# An antibody Fv against a bacterial heme-binding protein

The target is a heme-binding protein from bacteria: MKTRPMLTLDDCRRISAAAEAEAKRNNWNVCIAILDDGGHLLHLARMDGASPANARIAVEKGRTAAESRRSSAVWEERIKAGRNSMLGMPGITPVQGGLPVIVEGICVGGVGVSGVQSHEDEQIAAAGIKVLG

The starting Fv: VH: QVQLVQSGAEVKKPGASVKVSCKASGYTYKHYLMNWMRQAPGQGLEWMGWISIATGKTTYADKFQGRVTFTLDTSISTAYMELSRLRSDDTAVYYCARVDLRLFVPGLVLSIWGQGTLVTVSS VL: DVVMTQSPLSLPVTLGQPASISCRSSQSLSEGIPPPPLHWYLQKPGQSPQLLIYLASSRFSGVPDRFSGSGSGTDFTLKISRVEAEDVGVYYCMQDLGERGTFGQGTKLEIK

Folding the sequences together gives this model.
């Protein structure tokens, strides 16, 4: 059997803190979810002022990215381009703001953010992931 | 942005070894793979393998297994490719390449390439 | 290893006309619905290769929209809708299934 890297809780805390710092720098209130490579929740932070709905949405964006190994924005673009059958795919939340965590070419998890514009949500997710380096 | 700068051209005799360096600048993320490719004059690209910058784990293409070694000096952000028991058909340009982290994609998507290092093997 | 076979190997094209390059793999690169691990590179004369298309159909940043990729399974295509002088060079497909890479032989595109 092969071995692979995996996110630890400490990794999740570091990612979450960096993502929150990016949000704070922009005066944004968001939910930040970190999922393992199978799409199961490892860590969730809800900033004061973020809508309760954004907690679940952040988890689903991150799950989509982790399970598909692609940004959740990819699925949004496909629906905009007319591939509406994608709406029926289980486990796909086709809204930008979820990014896969890629380590050595392998997806080890996902980060989902919800609370501001979708591209700003993605900006926060990217800032969190960058701390792993 | 990340740039990869390789060592200069080399001339070697058959049976010798060569060690090509690839120095990364401007990057802040260590969890990527450094890939090595070569291209003989007038020929296509060949993938030689990769090394994990974070762990030093290596994977070599079957053709080069036993003759190539990838190593790292993380203190100077440099990866090395050493090819031993050189033959005249090892004359090629050798490239290092890696993924741009901003793509957030799995696999070996090589968006950043070094300038290439010509290695000439002649008697 | 997965063998990648390109056709044609030489592609003379009239400026302004479309071009199409085929790439076939010895085994399926499909992973179901996710885009397959098939990428396209251009090597212009005297330069290092540059990424054009990744995951079969995604254009890399700065690549003109006249370049498009498509395909699944074993058959993949790169298309240039209107060839320009700057498109001259050798085009390579590459697969990375199982994190082990294989390039096609290359297709040399030239202006007639």
């Amino acid at each position: 059997m092969k071995t692979r890297p995996m996110l630890t809780l400490d990794d999740c805390r570091r990612i979450s803190a960096a993502a929150e710092a990016e949000a704070k720098r922009n005066n944004w209130n968001v939910c930040i979810a970190i999922l393992d490579d199978g799409g199961h929740l490892l860590h969730l932070a809800r900033m004061d002022g973020a809508s309760p709905a954004n907690a679940r949405i952040a988890v689903e964006k991150g799950r989509t990215a982790a399970e598909s190994r692609r940004s959740s924005a990819v699925w949004e673009e496909r629906i905009k381009a007319g591939r509406n059958s994608m709406l029926g795919m289980p486990g796909i939340t086709p809204v930008q703001g979820g990014l896969p965590v890629i380590v050595e070419g392998i997806c080890v998890g996902g980060v989902g953010v919800s609370g501001v514009q979708s591209h700003e949500d993605e900006q926060i997710a990217a800032a969190g992931i960058k701390v792993l380096g | 942005q990340v740039q990869l700068v390789q060592s200069g051209a080399e001339v070697k005799k058959p049976g010798a070894s060569v060690k090509v360096s690839c120095k990364a600048s401007g990057y802040t993320y260590k969890h990527y793979l450094m890939n090595w490719m070569r291209q003989a004059p007038g020929q296509g690209l060949e993938w030689m393998g990769w090394i994990s910058i974070a762990t030093g784990k290596t994977t070599y293409a079957d053709k080069f297994q036993g003759r190539v070694t990838f190593t790292l000096d993380t203190s100077i952000s440099t990866a090395y490719m050493e090819l031993s028991r050189l033959r005249s058909d090892d004359t090629a340009v050798y490239y290092c390449a890696r993924v741009d982290l901003r793509l957030f994609v799995p696999g070996l998507v090589l968006s950043i390439w070094g300038q290439g290092t010509l290695v000439t093997v002649s008697s | 290893d997965v063998v990648m076979t390109q056709s044609p190997l030489s592609l003379p094209v009239t400026l302004g006309q479309p071009a199409s390059i085929s790439c076939r793999s010895s085994q399926s690169l499909s992973e179901g619905i996710p885009p397959p691990p098939l990428h396209w590179y251009l090597q212009k004369p005297g330069q290092s290769p540059q990424l054009l298309i990744y995951l079969a159909s995604s254009r890399f940043s700065g690549v003109p929209d006249r370049f498009s990729g498509s395909g699944s399974g074993t058959d993949f295509t790169l298309k240039i809708s209107r060839v320009e002088a700057e498109d001259v060079g050798v085009y390579y497909c590459m697969q990375d299934l199982g994190e082990r890479g294989t390039f096609g032989q290359g297709t040399k595109l030239e202006i007639k």

The site centers on the target stretch from Leu99 to Ile106, where largely nonpolar strand residues flank a loop containing Glu104 and Gly105. VH covers this stretch and the target's C-terminal helix, while VL lies mostly around target Arg70 and Met89. Numbering runs sequentially along each chain and follows no antibody scheme.

All structures and binding outcomes here come from calculation, not from experiment. Each mutant is made from, and compared with, the working design, meaning the best one so far.

## CDR-H3 and the target's strands

Leucine in place of VH Phe104 is predicted to be severely damaging. The phenylalanine ring rests against target Leu99 and Pro100 on a strand, and Ala126 and Ile129 on a helix. With leucine, the Fv has no reliable modelled placement, which suggests that nonpolar character alone is not enough here.

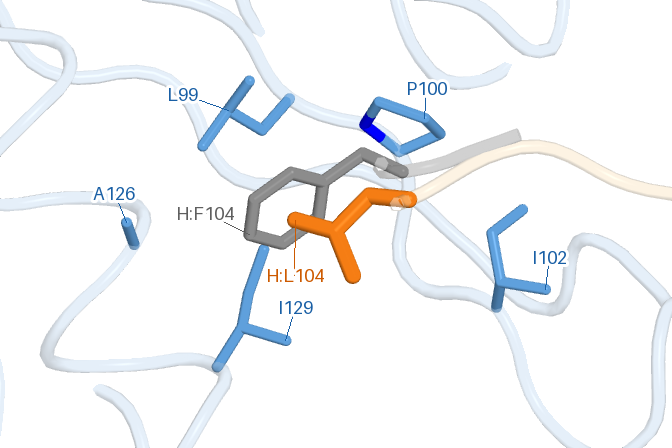
Leucine (orange) in place of VH Phe104 (gray), with target Leu99, Pro100, Ile102, Ala126 and Ile129 in blue. In every panel, a dashed line is a polar contact in that particular model; a bond that most other predictions lack is treated as absent in the text.

Valine in place of VH Phe104 is strongly disfavored by the calculation. Again no dependable complex emerges. Valine is shorter still, and probably cannot span strand and helix as the ring does.

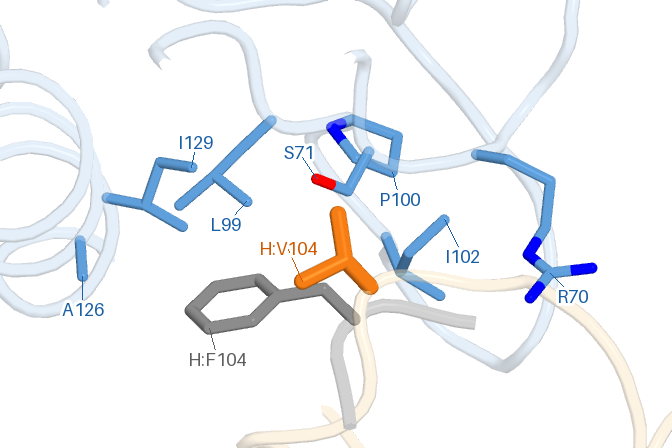
Valine in place of VH Phe104, laid onto the working design's pose near target Leu99, Pro100, Ala126 and Ile129.

For glutamine in place of VH Gly107, the prediction is severe damage. Glycine forms a backbone-to-backbone hydrogen bond with target Gly105, whereas the mutant cannot be placed with confidence. Such a close approach of main chains may leave no room for a side chain.

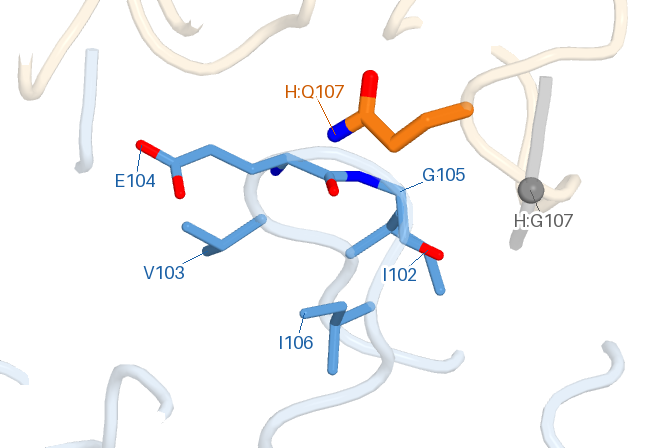
Glutamine in place of VH Gly107, laid onto the working design's pose beside target Ile102 through Ile106.

## CDR-L2 and CDR-L1

Aspartate in place of VL Ser57 is predicted to be advantageous. The serine, in CDR-L2, has no consistent partner, but aspartate makes a salt bridge with target Arg78. VL Ser58 also gains a hydrogen bond to target Arg70, and VL Ile33 settles against target Ser68. An acidic group plausibly suits this arginine-rich surface, and Asp57 joins the working design.

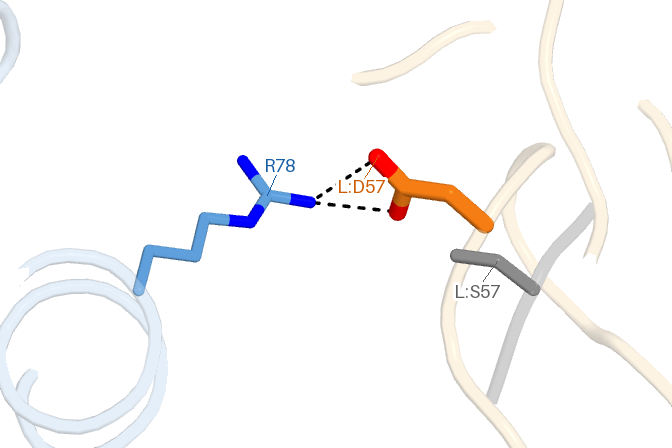
Aspartate in place of VL Ser57, with target Arg78.

Isoleucine in place of VL Pro34 is favored by the calculation. The proline, in CDR-L1, only grazes target Ser68 and Arg69, while isoleucine lies against Arg69. The likely benefit is nonpolar contact with the arginine's hydrocarbon stem, though removing proline may also let the loop adjust. Ile34 is carried forward.

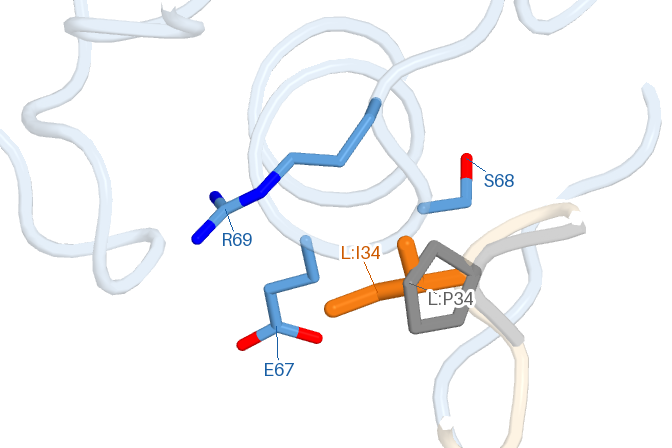
Isoleucine in place of VL Pro34, with target Glu67, Ser68 and Arg69.

## CDR-H1 at the target's Glu104 loop

Phenylalanine in place of VH Leu33 is predicted to be damaging. Both side chains lean on target Glu104, so the contacts do not explain the difference. Leucine stays.

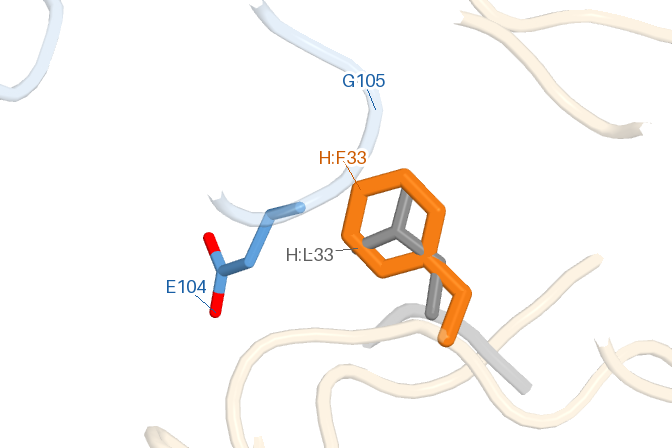
Phenylalanine in place of VH Leu33, with target Glu104 and Gly105.

A mutant with lysines in place of both VH His31 and VH Leu33 is strongly disfavored by the calculation. Lys31 preserves the histidine's packing with target Val103 and Leu132, and its hydrogen bonds to the backbones of target Glu104 and Leu132. Lys33 still touches Glu104 and adds a hydrogen bond to its backbone, but forms no salt bridge. Across the interface, VL Ile33 and Ile34 lose contact with target Ser68 and Arg69. The Fv may sit differently, and neither lysine can be blamed alone.

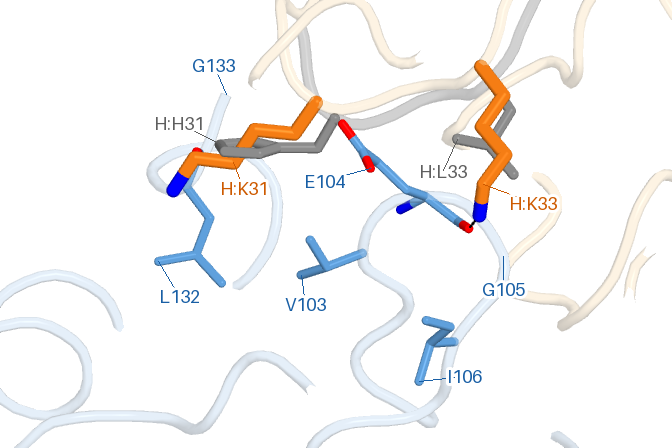
Lysines in place of VH His31 and Leu33, with target Val103, Glu104, Gly105 and Leu132.

## Along CDR-H3 and into CDR-L3

Glutamate in place of VH Arg102 is predicted to be tolerated, with essentially no change. Arginine has no lasting contact here. Glutamate forms a salt bridge with target Lys130, and VL Glu99 picks up target Gly105. The new charge pair may only repay the cost of shedding water, and the working design is unchanged.

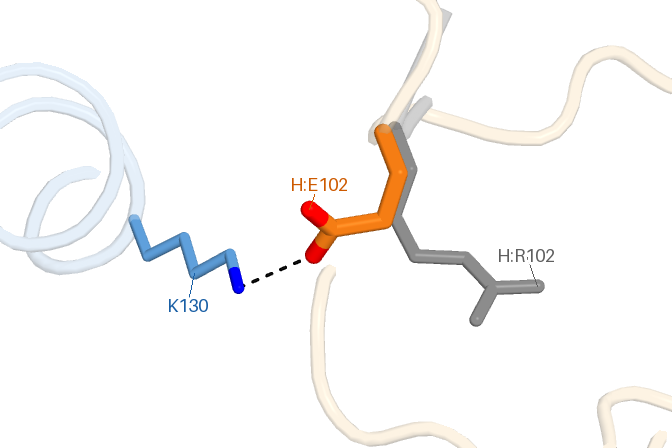
Glutamate in place of VH Arg102, with target Lys130.

With phenylalanine in place of VH Gly107, the predicted damage is large. Where glycine bonds to the backbone of target Gly105, the mutant yields no trustworthy arrangement. Polar glutamine and aromatic phenylalanine fare alike, pointing to a need for glycine's small size or backbone freedom.

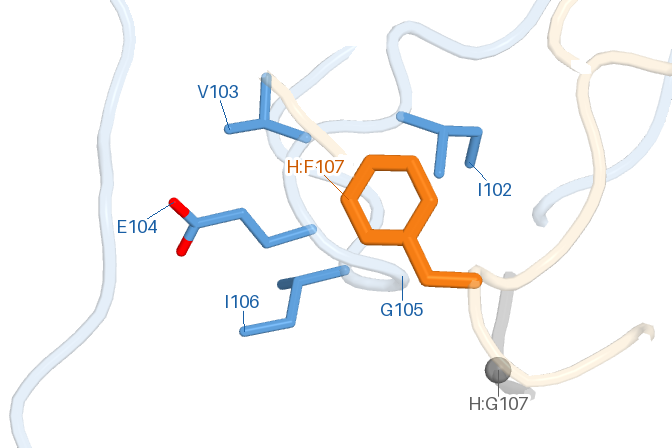
Phenylalanine in place of VH Gly107, laid onto the working design's pose beside target Ile102 through Ile106.

Glutamine in place of VH Val105 is heavily disfavored by the calculation. Valine merely brushes target Arg70 and Ile102, so its contacts do not explain why the mutant lacks a reliable binding mode. It may help shape the loop between VH Phe104 and Pro106.

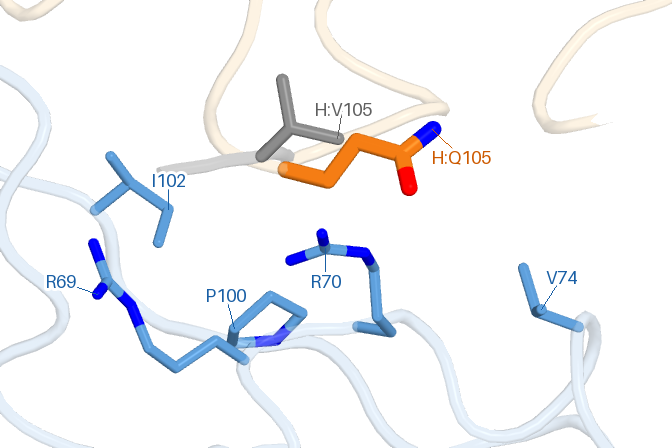
Glutamine in place of VH Val105, with target Arg69, Arg70, Pro100 and Ile102.

Glycine in place of VH Pro106 is predicted to be very damaging. Proline nestles against target Arg69 and Ile102, and without it the placement of the Fv is uncertain. Glycine removes both a packing surface and a backbone restraint, and either loss could matter.

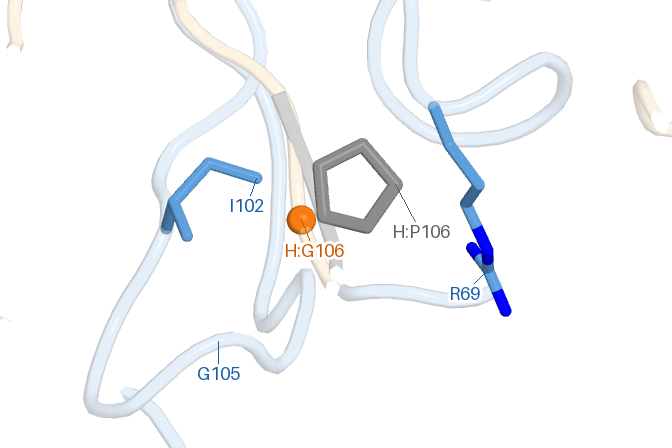
Glycine in place of VH Pro106, with target Arg69, Ile102 and Gly105.

Together, glutamate in place of VH Arg102 and leucine in place of VL Glu99 are predicted to be advantageous. VH Glu102 now packs against target Lys130 as well as pairing with its charge. In CDR-L3, VL Leu99 covers target Gly105 and Ile106, where glutamate in the working design meets only Ile106. VH His31 trades packing with target Leu132 for Gly133.

Since the VH change alone is neutral, the leucine appears to make the difference, by itself or in combination. A nonpolar side chain is probably a better neighbor for target Ile106 than a carboxylate. Both changes enter the working design.

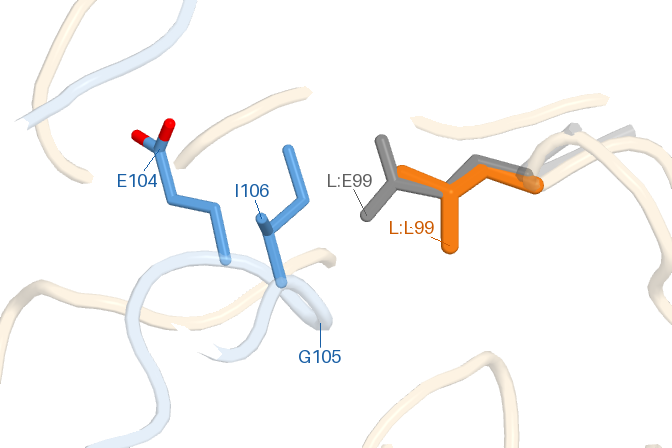
Leucine in place of VL Glu99, with target Glu104, Gly105 and Ile106.

Tyrosine in place of VH Phe104 is tolerated in the calculation, coming out about level. It retains target Leu99, Pro100 and Ile129, while the Ala126 contact drops away. Set beside leucine and valine, this suggests that the aromatic ring is what matters. Phenylalanine remains.

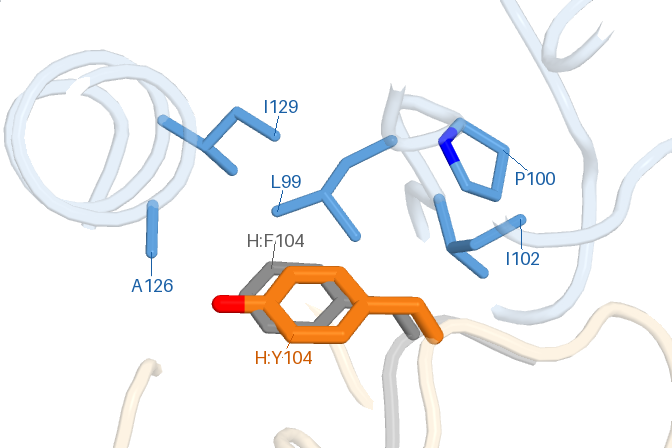
Tyrosine in place of VH Phe104, with target Leu99, Pro100, Ala126 and Ile129.

## CDR-H1, CDR-H2 and CDR-L2

Tyrosine in place of VH Leu33, combined with tryptophan in place of VL Leu55, is predicted to be severely damaging. Tyrosine keeps the packing with target Glu104 and adds a hydrogen bond to its backbone, and tryptophan rests on target Arg70 as leucine does. VH Tyr29 gains contacts with target Ile102 and Leu132, and VH Lys30 takes over target Gly133 from VH His31. However, VL Ile33 and Ile34 part from target Ser68 and Arg69, as in the double lysine mutant. Added bulk may shift the Fv, although the effects of the two changes cannot be separated.

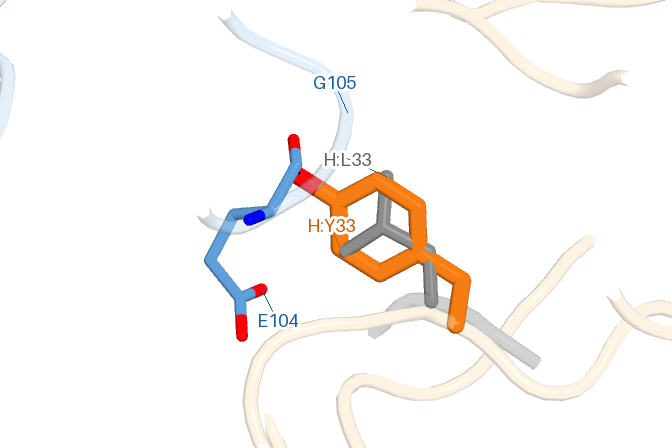
Tyrosine in place of VH Leu33, with target Glu104 and Gly105.

Asparagine in place of VH Thr55, with glutamate in place of VL Asp57, is predicted to be tolerated without gain. In CDR-H2, threonine by now only skims target Glu104, and asparagine does the same. The longer acid keeps the salt bridge to target Arg78, suggesting that charge matters more there than length. Neither change is kept.

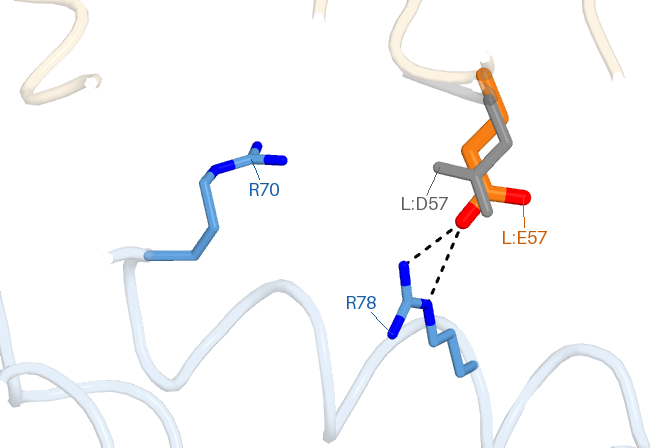
Glutamate in place of VL Asp57, with target Arg70 and Arg78.

## CDR-H3 beside target Arg69

Arginine in place of VH Pro106 is disfavored by the calculation. It still contacts target Arg69, but brings like charges together and gives up proline's packing with target Ile102. VH His31 also loses target Gly133. Repulsion may contribute, and the glycine mutant suggests that proline's ring matters in its own right.

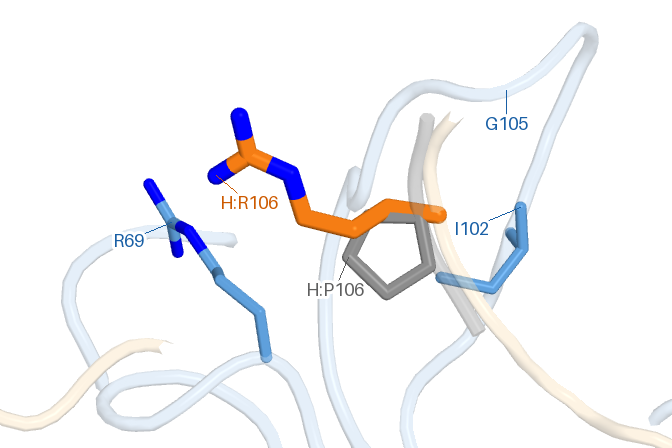
Arginine in place of VH Pro106, with target Arg69, Ile102 and Gly105.

## The whole interface

The best design overall: VH: QVQLVQSGAEVKKPGASVKVSCKASGYTYKHYLMNWMRQAPGQGLEWMGWISIATGKTTYADKFQGRVTFTLDTSISTAYMELSRLRSDDTAVYYCARVDLELFVPGLVLSIWGQGTLVTVSS VL: DVVMTQSPLSLPVTLGQPASISCRSSQSLSEGIIPPPLHWYLQKPGQSPQLLIYLADSRFSGVPDRFSGSGSGTDFTLKISRVEAEDVGVYYCMQDLGLRGTFGQGTKLEIK

It carries VH Glu102 with VL Ile34, Asp57 and Leu99. The calculation strongly favors it over the start, and its interface is predicted with confidence.

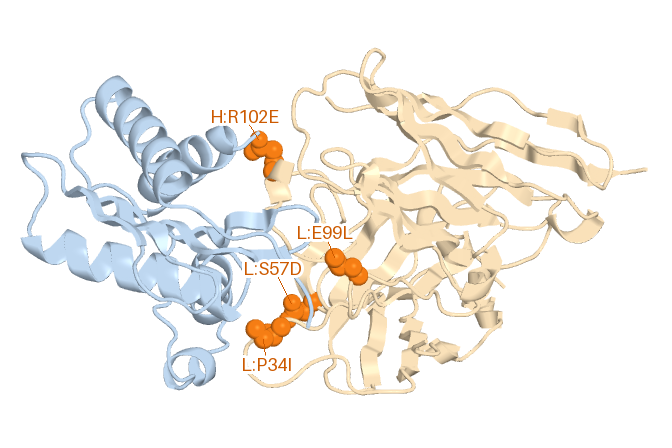
The final complex, with the target pale blue, the Fv pale orange and side chains that differ from the start as orange spheres.

The predictions favor a CDR-H3 with an aromatic ring at VH 104 between the target's strand and helix, followed by valine, proline and a glycine that bonds to the backbone of target Gly105. Around target Glu104, the favored design keeps leucine at VH 33 and hydrogen bonds from VH His31 and Ser52. In VL, the predictions favor an acid at 57 facing target Arg78, and aliphatic side chains at 34 and 99 against target Arg69 and Ile106. An acid at VH 102 pairs with target Lys130 but brings no predicted gain alone.

The calculations argue against smaller aliphatic residues at VH 104, glutamine at VH 105, loss of VH Pro106, and bulk at VH 107 or VH 33. Extra hydrogen bonds near target Glu104 do not rescue the mutants that lose the VL contacts with target Ser68 and Arg69, so the predictions favor keeping both chains seated together.